# Tuning a helical minibinder against an SGNH hydrolase domain

The target was an SGNH hydrolase-type esterase domain-containing protein from Floccifex porci, and the starting design was an 85-residue minibinder with three helices. All structures and binding outcomes here came from computation, not experiment.

Target sequence: MKKALVIGDSNTWGYDPRSYFGGKYKKTWVEYLEVHDWKFISNGINGRCLHDILDMKVYEPYDFIWICLGTNDILQYRKIENIIEDMKIILTHFENAGILCPPVIEIVEFKQKSIELNQEYMKLKVPCIPYEKVELCFDGIHFSESGHKQFASNINKILNKKL

Starting binder: MVYTKEEAGDVKTSLYSFIRYGLRKYKNDPELRELFLEYHKKYKDVITAGLSDDEEYRRLAKLSRELRAEVREILRRQRRRRRHH

A model of the two together, with the target as the first chain:
């Protein structure tokens, strides 16, 4: 059984925006993953940007690291070129790492930039799982409960095909 | 020990999501709609101001407390003004 670490943000943490003060889903898309011979460990932090992990150290041995970040960078008006620069630096820190494209933000102001970021991610020379649209909550940012399941289902299809 | 990095991320996430909630839920309530629009602008001003993480957190936490308090006050006042009074 191989182990992969998933470094993510509030969507990996499982933030549930339906609660008045915010809540947490019982299961996230990471826990719904069913990929043959792989176990996935989540490391999600609310509000996490790429620059927050520039100095991150991972001491536990993982066979692979998936990075699912960028949403908060866009919400905080960071330029795509700077987000990509940070991602490139982060990817040099880990021997076996790839990008799991975050959901496209469904807020008019940010949607195009979200799409462009994922397009730039797919140009990088690392394993990259593209985003396929899933259900988001009213805030246009966070997965709904079914969105978590859909996101995992899409990833399962891609990763299990490579058997 | 005023805050942690995790607490700062929590406030930023929950405040913006709450603003989005309010703009959707109260779109037909002029008083509440105006309040959430005002705080949406305040939020944007804070996150684009180039502040240190520490100062940004303090301002966002203050905005969160103020907005939630104002929402409660408006809702309480609206209940008192219902047709039975």
């Amino acid at each position: 059984m191989k182990k992969a670490l998933v470094i993510g943000d509030s969507n990996t943490w499982g933030y549930d925006p339906r609660s008045y003060f915010g809540g947490k889903y019982k299961k996230t898309w990471v826990e719904y993953l069913e990929v043959h011979d792989w176990k996935f460990i989540s490391n999600g932090i609310n509000g996490r940007c790429l620059h927050d992990i520039l100095d991150m150290k991972v001491y536990e041995p993982y066979d692979f690291i998936w990075i699912c970040l960028g949403t908060n960078d866009i919400l905080q008006y960071r330029k795509i070129e700077n987000i990509i620069e940070d991602m490139k630096i982060i990817l040099t820190h880990f021997e076996n790492a790839g990008i799991l494209c975050p959901p496209v933000i469904e807020i008019v102001e940010f949607k195009q930039k979200s799409i462009e970021l994922n397009q730039e991610y797919m140009k990088l020379k690392v394993p990259c799982i593209p985003y396929e649209k899933v259900e988001l909550c009213f805030d246009g940012i966070h997965f709904s409960e079914s969105g978590h399941k859909q996101f995992a289902s899409n990833i399962n299809k891609i990763l299990n095909k490579k058997l | 020990m005023v805050y942690t990095k995790e607490e700062a991320g929590d406030v930023k996430t929950s405040l913006y999501s709450f603003i989005r909630y309010g703009l959707r839920k109260y779109k037909n309530d002029p008083e509440l709609r105006e309040l959430f629009l005002e705080y949406h602008k305040k939020y944007k001003d804070v996150i684009t101001a180039g502040l240190s993480d520490d100062e940004e957190y303090r301002r966002l936490a203050k905005l969160s407390r103020e907005l939630r308090a104002e929402v409660r006050e408006i809702l309480r006042r609206q209940r008192r003004r219902r047709r039975h009074h």

Helix 1 made most of the contacts. The binder's D10, T13 and S17 hydrogen-bonded to the target's N46, G47 backbone and D139, respectively, while its Y16, R20, Y21 and R24 lay against a patch formed by the target's I107, F138, D139 and I141. Helix 2 leaned on target Y77, and R68 reached from helix 3 to target Y20 and F21.

Each variant was made from, and compared with, the best design so far, called the reference. Mutations always refer to the binder.

## 1. R24K/V71L

R24, on helix 1, rested against target F138, and V71, on helix 3, grazed target Y20. Applied to this binder, R24K/V71L was predicted to be neutral for binding, so the starting design remained the reference.

K24 kept the F138 contact, L71 had no stable partner, and the binder's R68 lost its hydrogen bond to the target backbone. Lysine probably offered F138 much the same long aliphatic stem as arginine.

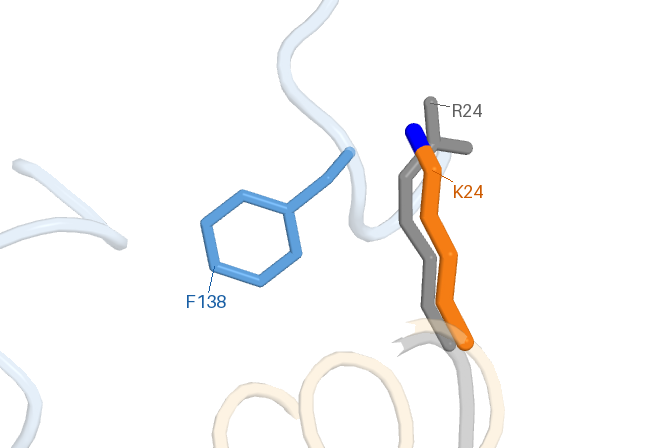
R24K beside target F138, with the old side chain in gray, the new one in orange and target residues in blue. The close-ups each come from a single predicted structure, whose polar contacts are dashed; the description keeps to bonds found in a majority of the models.

## 2. K12M/S14A/Y16Q/E56Q

On helix 1, K12 touched target Q76, S14 touched target Y15, and Y16 lay on target I107 and I141. E56, on helix 3, had no lasting contact. Together, the mutations improved predicted binding, and all four entered the reference.

M12 stayed on Q76, A14 only brushed the target, and Q16 settled against target L75 and I141. The binder's S17 added packing against target D139, although its K44 lost a salt bridge to target E109. Smaller side chains may have let helix 1 sit more comfortably, but no single mutation could be credited.

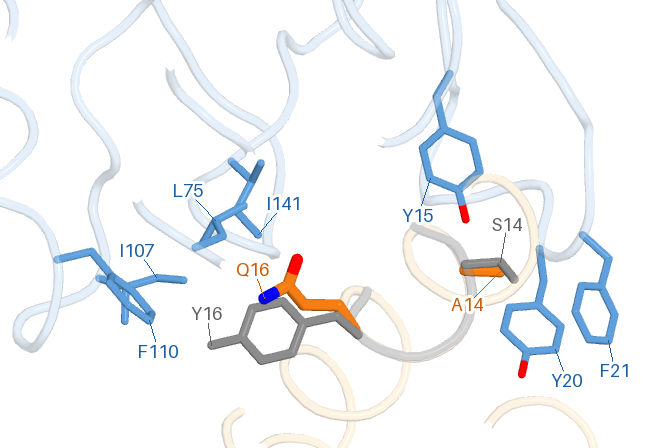
Y16Q and S14A among target Y15, Y20, F21, L75, I107, F110 and I141.

## 3. M12Q/F18W

These helix 1 residues had separate partners: M12 lay against target Q76, and F18 against target Y20. In the model, the variant looked like a far worse binder than the reference.

Q12 hydrogen-bonded to Q76, and W18 both packed against Y20 and hydrogen-bonded to it. These contacts did not explain the drop. Polar groups must shed water to pair up, so an extra hydrogen bond need not be a net gain.

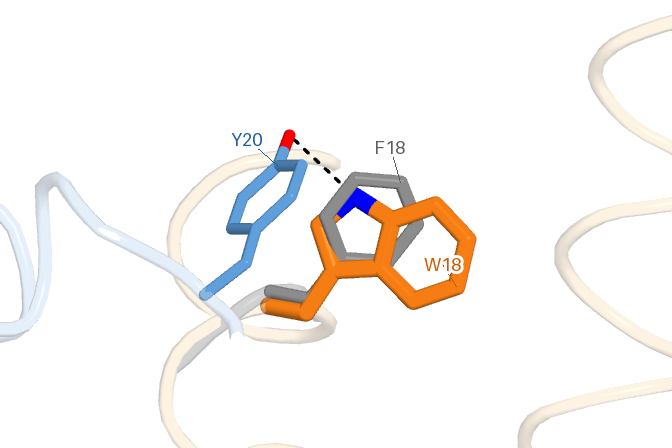
F18W next to target Y20.

## 4. D10H/L15K/S17E/S64R

D10 and S17 hydrogen-bonded to target N46 and D139, respectively, while L15 on helix 1 and S64 on helix 3 made no regular contact. The computed effect was strongly unfavorable for binding.

The variant could not be placed reliably on the target. One plausible cause was E17, which would put a longer, negatively charged side chain beside acidic D139, though any of the other mutations could have contributed.

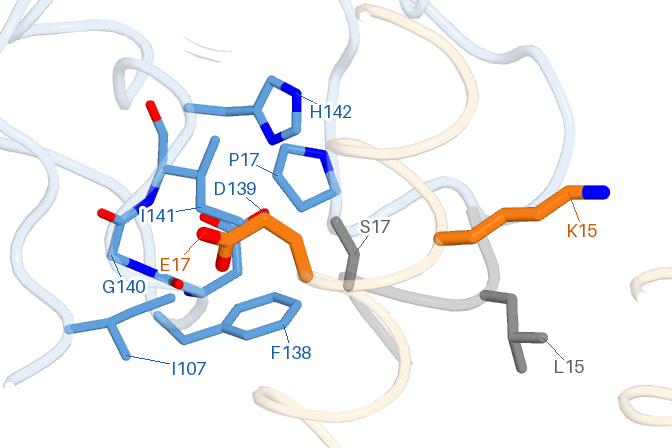
S17E and L15K overlaid on the reference pose, near target P17, I107 and F138 through H142.

## 5. E6R/T13I/S17N/Y43F

Along helix 1, E6 touched target I45, T13 touched target Y15, and S17 bonded to target D139. Y43, on helix 2, had no consistent partner. In predicted binding, this variant fell far short of the reference.

R6 moved to target W13, I13 packed on target Y15 and N46, and N17 kept the D139 bond. F43 remained unengaged. However, the binder's Q16, R20 and Y21 lost contacts with target I141, D139 and F138, respectively. Larger residues at 13 and 17 may have nudged the helix away from that loop.

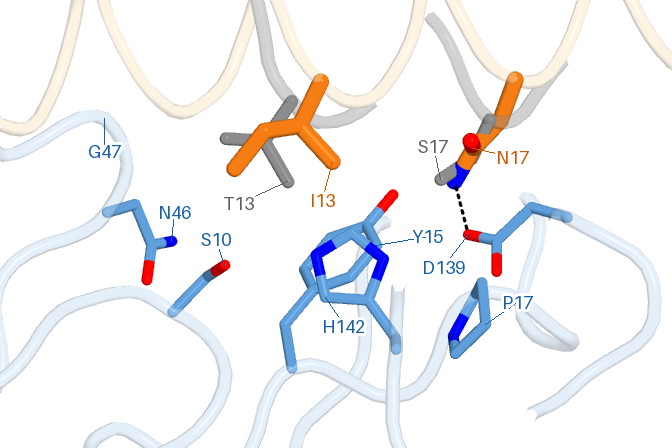
S17N and T13I with target S10, Y15, P17, N46, G47, D139 and H142.

## 6. V11I/M12L/K44A/R68K

V11 had no steady contact, M12 lay on target Q76, K44 lay on target Y77, and R68 skimmed target Y20. The short version for these mutations across all three helices: much worse predicted binding.

No dependable pose emerged. Alanine at 44 would remove the long side chain lying against Y77, and branched leucine might fit Q76 less readily than flexible methionine, but neither idea was tested alone.

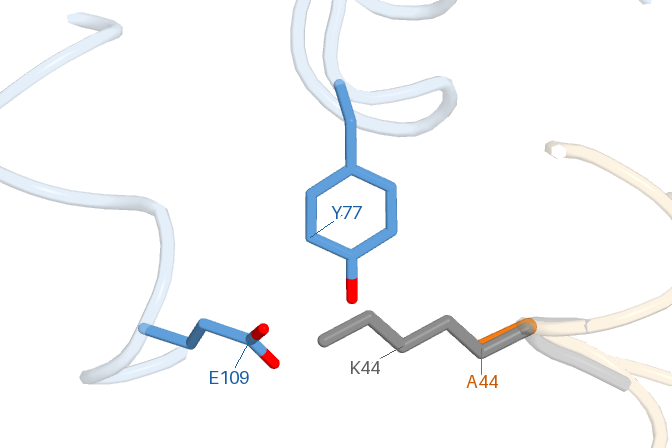
K44A overlaid on the reference pose, beside target Y77 and E109.

## 7. H84W

H84 sat at the end of helix 3 with no persistent target contact. H84W was predicted to be neutral for binding, and the reference stood.

The tryptophan found no partner either, presumably because it was too far from the interface.

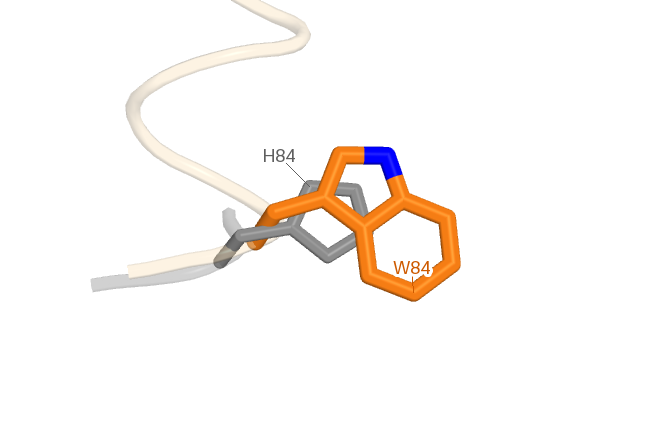
H84W, with no target residue close enough to show.

## 8. M12L/S17D

M12 rested on target Q76, while S17 packed against target D139 and hydrogen-bonded to it. M12L/S17D sharply weakened predicted binding.

The binder adopted a different pose, with L12 against target I45 and D17 without a stable partner. Repulsion between D17 and D139 was a reasonable suspect. Still, L12 had also appeared in variant 6, so it could not be cleared.

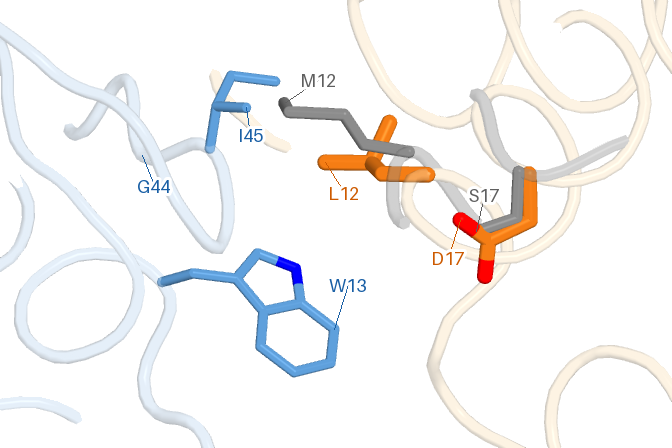
S17D and M12L near target W13, G44 and I45, with the reference binder overlaid on the variant's pose.

## 9. E6D/G9V

Early in helix 1, E6 packed against target I45, and G9 lightly touched target N46 and G47. This variant looked like a much poorer binder than the reference in the predictions.

Its position on the target was uncertain. Glycine lets a helix approach another backbone closely, and branched valine may have been too large for that gap. Shortening residue 6 could also have cost packing against I45.

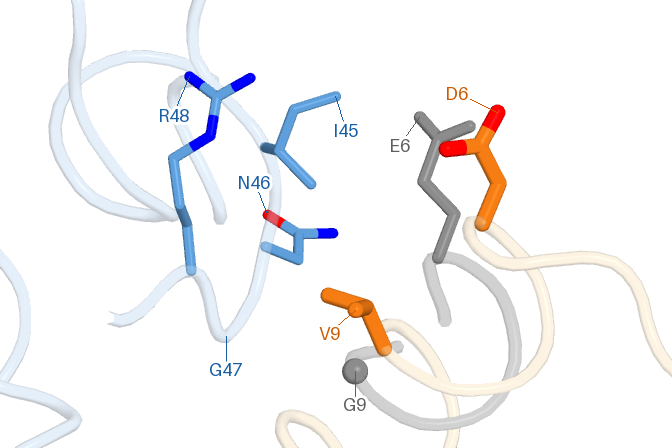
G9V and E6D alongside target I45, N46, G47 and R48.

## 10. M1R

M1 lay in the loop before helix 1, without a lasting target contact. The modelled effect of M1R on binding was neutral, and it was not kept.

R1 was equally unengaged, so its positive charge apparently had nothing to act on.

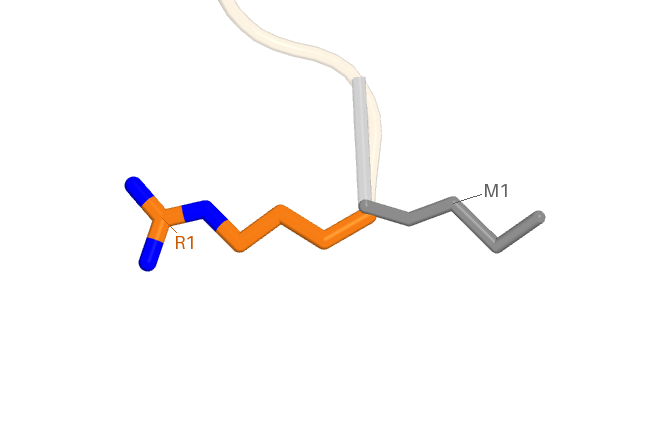
M1R, with no target residue near enough to be drawn.

## 11. E7D/R20F

Both positions lay on helix 1: E7 had no regular partner, and R20 lay against target I107 and D139. This variant's predicted binding outperformed the reference, and both mutations were carried forward.

D7 stayed out of contact, while F20 packed against target I107 and F110. The binder's T13 and Y43 gained hydrogen bonds to the backbone of target G47 and L75, respectively, though its Q16 lost touch with target I141. An aromatic ring plausibly suited this hydrophobic patch better than charged arginine, but F20 was not tested apart from D7.

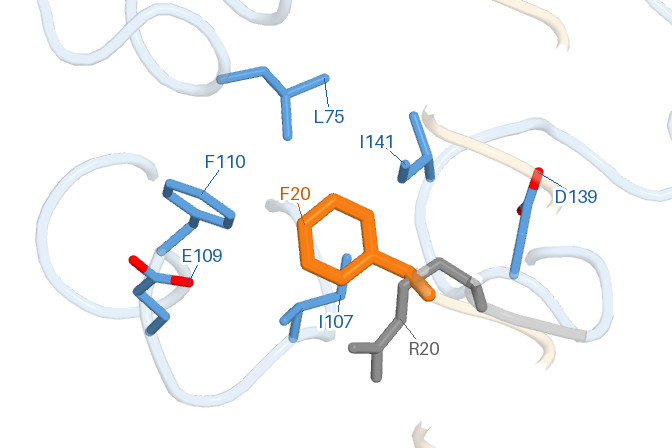
R20F among target L75, I107, E109, F110, D139 and I141.

## 12. S17I/F20V

S17 supplied the hydrogen bond to target D139, and F20, a helical turn away, covered target I107 and F110. The short version for S17I/F20V: binding was expected to be far worse.

The model gave no trustworthy pose. Isoleucine has no side-chain hydrogen bond to offer D139, and valine reaches less far than phenylalanine, so two neighboring supports may have gone at once.

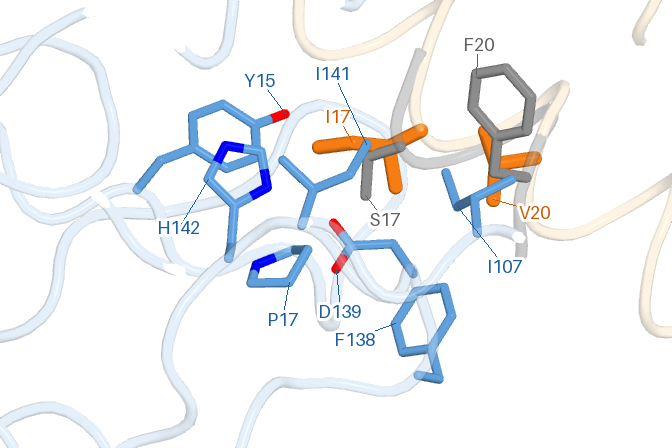
S17I and F20V overlaid on the reference pose, with target Y15, P17, I107, F138, D139, I141 and H142.

## 13. Y21G

Y21, on helix 1, packed against target F138. Applied to the reference, Y21G was predicted to be beneficial for binding, and it was carried forward.

G21 only grazed target F138 and D139, but its neighbors gained contacts: the binder's F20 reached target I141, and its R24 packed against target I107 and G140. This single mutation suggested that the tyrosine had been holding the helix away from the loop. Glycine usually costs helix stability, yet here the extra room seemed to matter more.

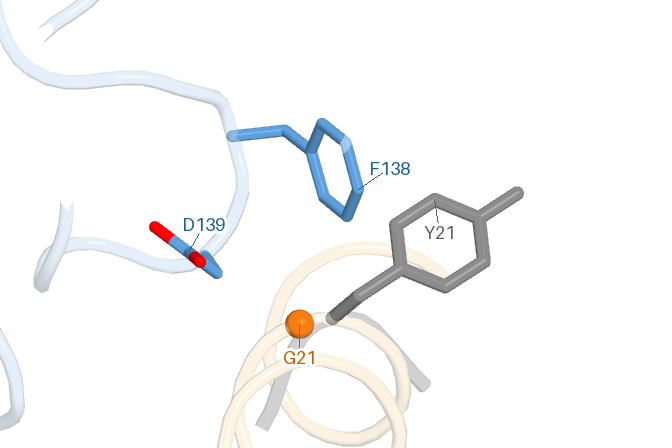
Y21G beside target F138 and D139.

## 14. Y43V

From helix 2, Y43 hydrogen-bonded to the backbone of target L75. Y43V had no appreciable effect on predicted binding, so the tyrosine stayed.

V43 made no stable contact, but the binder's Q16 traded its packing against L75 for a hydrogen bond to that residue's backbone. This replacement may have offset the loss.

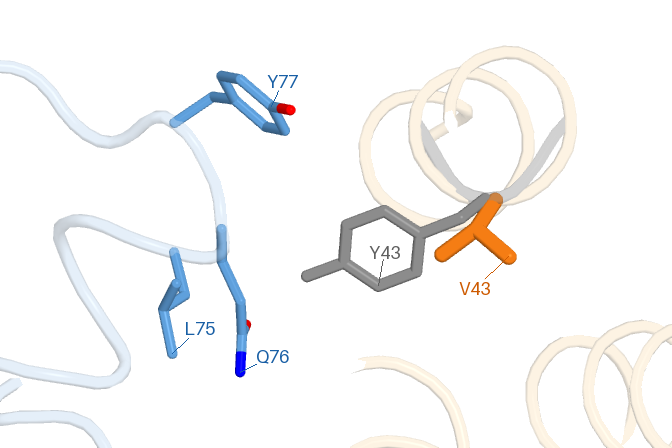
Y43V near target L75, Q76 and Y77.

## 15. D10G/R24K

D10 hydrogen-bonded to target N46. R24 now bonded to the backbone of target E106 and F138 and packed against target I107, D139 and G140. Computationally, the variant looked like neither a better nor a worse binder, leaving the reference unchanged.

G10 and K24 kept only glancing contacts. The lost hydrogen bonds may have been worth little, with water able to take their place, but the contacts alone did not explain this tolerance.

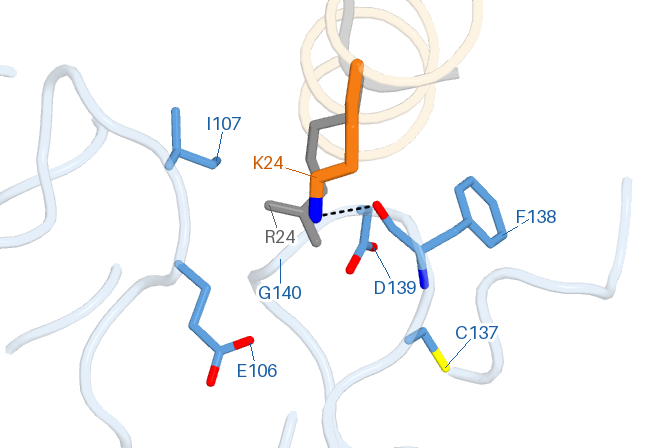
R24K with target E106, I107 and C137 through G140.

## 16. T13N/I47L

On helix 1, T13 packed against target Y15 and N46 and bonded to the backbone of target G47. On helix 2, I47 touched target Q76 and Y77. The predicted effect on binding was heavily unfavorable.

N13 kept its packing but swapped the G47 bond for bonds to target S10 and H142, while L47 lost Y77. The binder's R24 also lost some packing, and its H40 lost a bond to target E109. The changed side-chain shapes, in either helix or both, may have shifted the binder's seating.

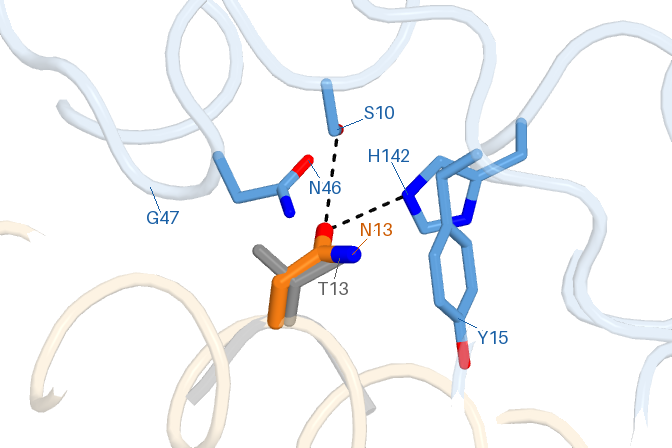
T13N among target S10, Y15, N46, G47 and H142.

## 17. K5E/Q16R

On helix 1, K5 formed a salt bridge with target D52, and Q16 lay against target L75. This variant underperformed the reference in predicted binding.

E5 lost contact with the target. R16 stayed on L75 and added a hydrogen bond to target N72, while the binder's R24 slipped off target I107. Reversing the charge opposite D52 offered a simple explanation, although the bulkier R16 may have shared responsibility.

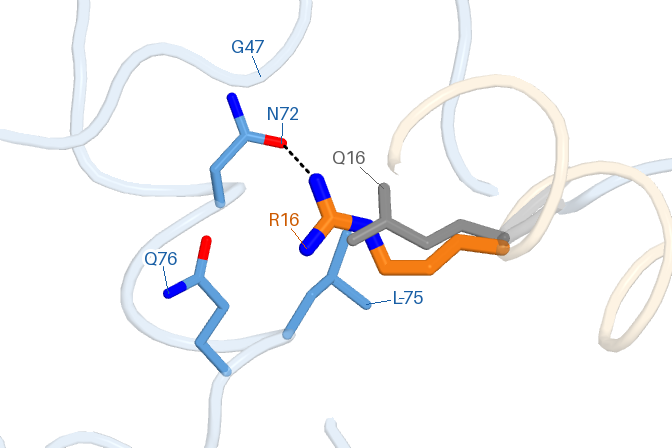
Q16R with target G47, N72, L75 and Q76.

## The resulting design

The best design was variant 13, carrying E7D/K12M/S14A/Y16Q/R20F/Y21G/E56Q. It was predicted to bind far better than the start, with a confidently modelled interface.

Final binder: MVYTKEDAGDVMTALQSFIFGGLRKYKNDPELRELFLEYHKKYKDVITAGLSDDEQYRRLAKLSRELRAEVREILRRQRRRRRHH

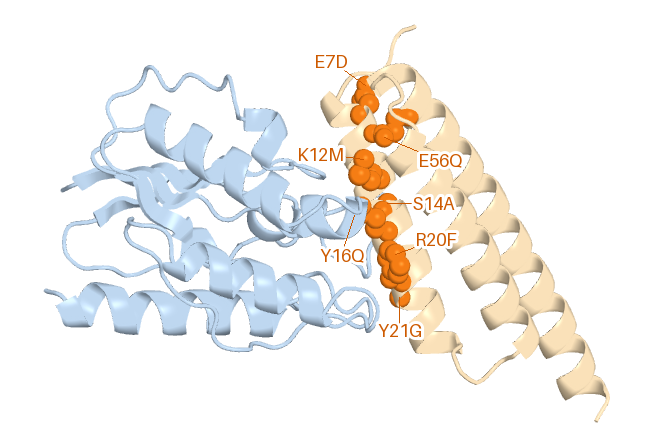
The final complex, with the target in pale blue, the binder in pale orange and side chains that differ from the start as orange spheres.

## What this target wants

The predictions favored a closely seated helix 1, with an aromatic ring at binder position 20 against target I107, F110 and I141, and minimal bulk at 21 beside target F138. They also favored small hydroxyl-bearing residues at binder positions 13 and 17: threonine for the target's G47 backbone and serine for its D139. Every variant replacing either fared far worse, though always with other mutations present.

With the same caveat, the models supported a positive charge at binder position 5 opposite target D52, glycine at 9, flexible methionine at 12 against target Q76, and glutamine at 16 against target L75. On helix 2, they favored keeping K44 and I47, which packed with T48 against target Y77. Binder positions 10, 24 and 43 tolerated the substitutions tried, and mutations near the chain ends made no appreciable difference.

The predictions argued against acidic residues facing target D52 or D139, and against crowding binder positions 9, 13, 17 and 21. Extra hydrogen bonds were a poor guide to predicted binding, and the only gain traceable to a single mutation came from removing a side chain.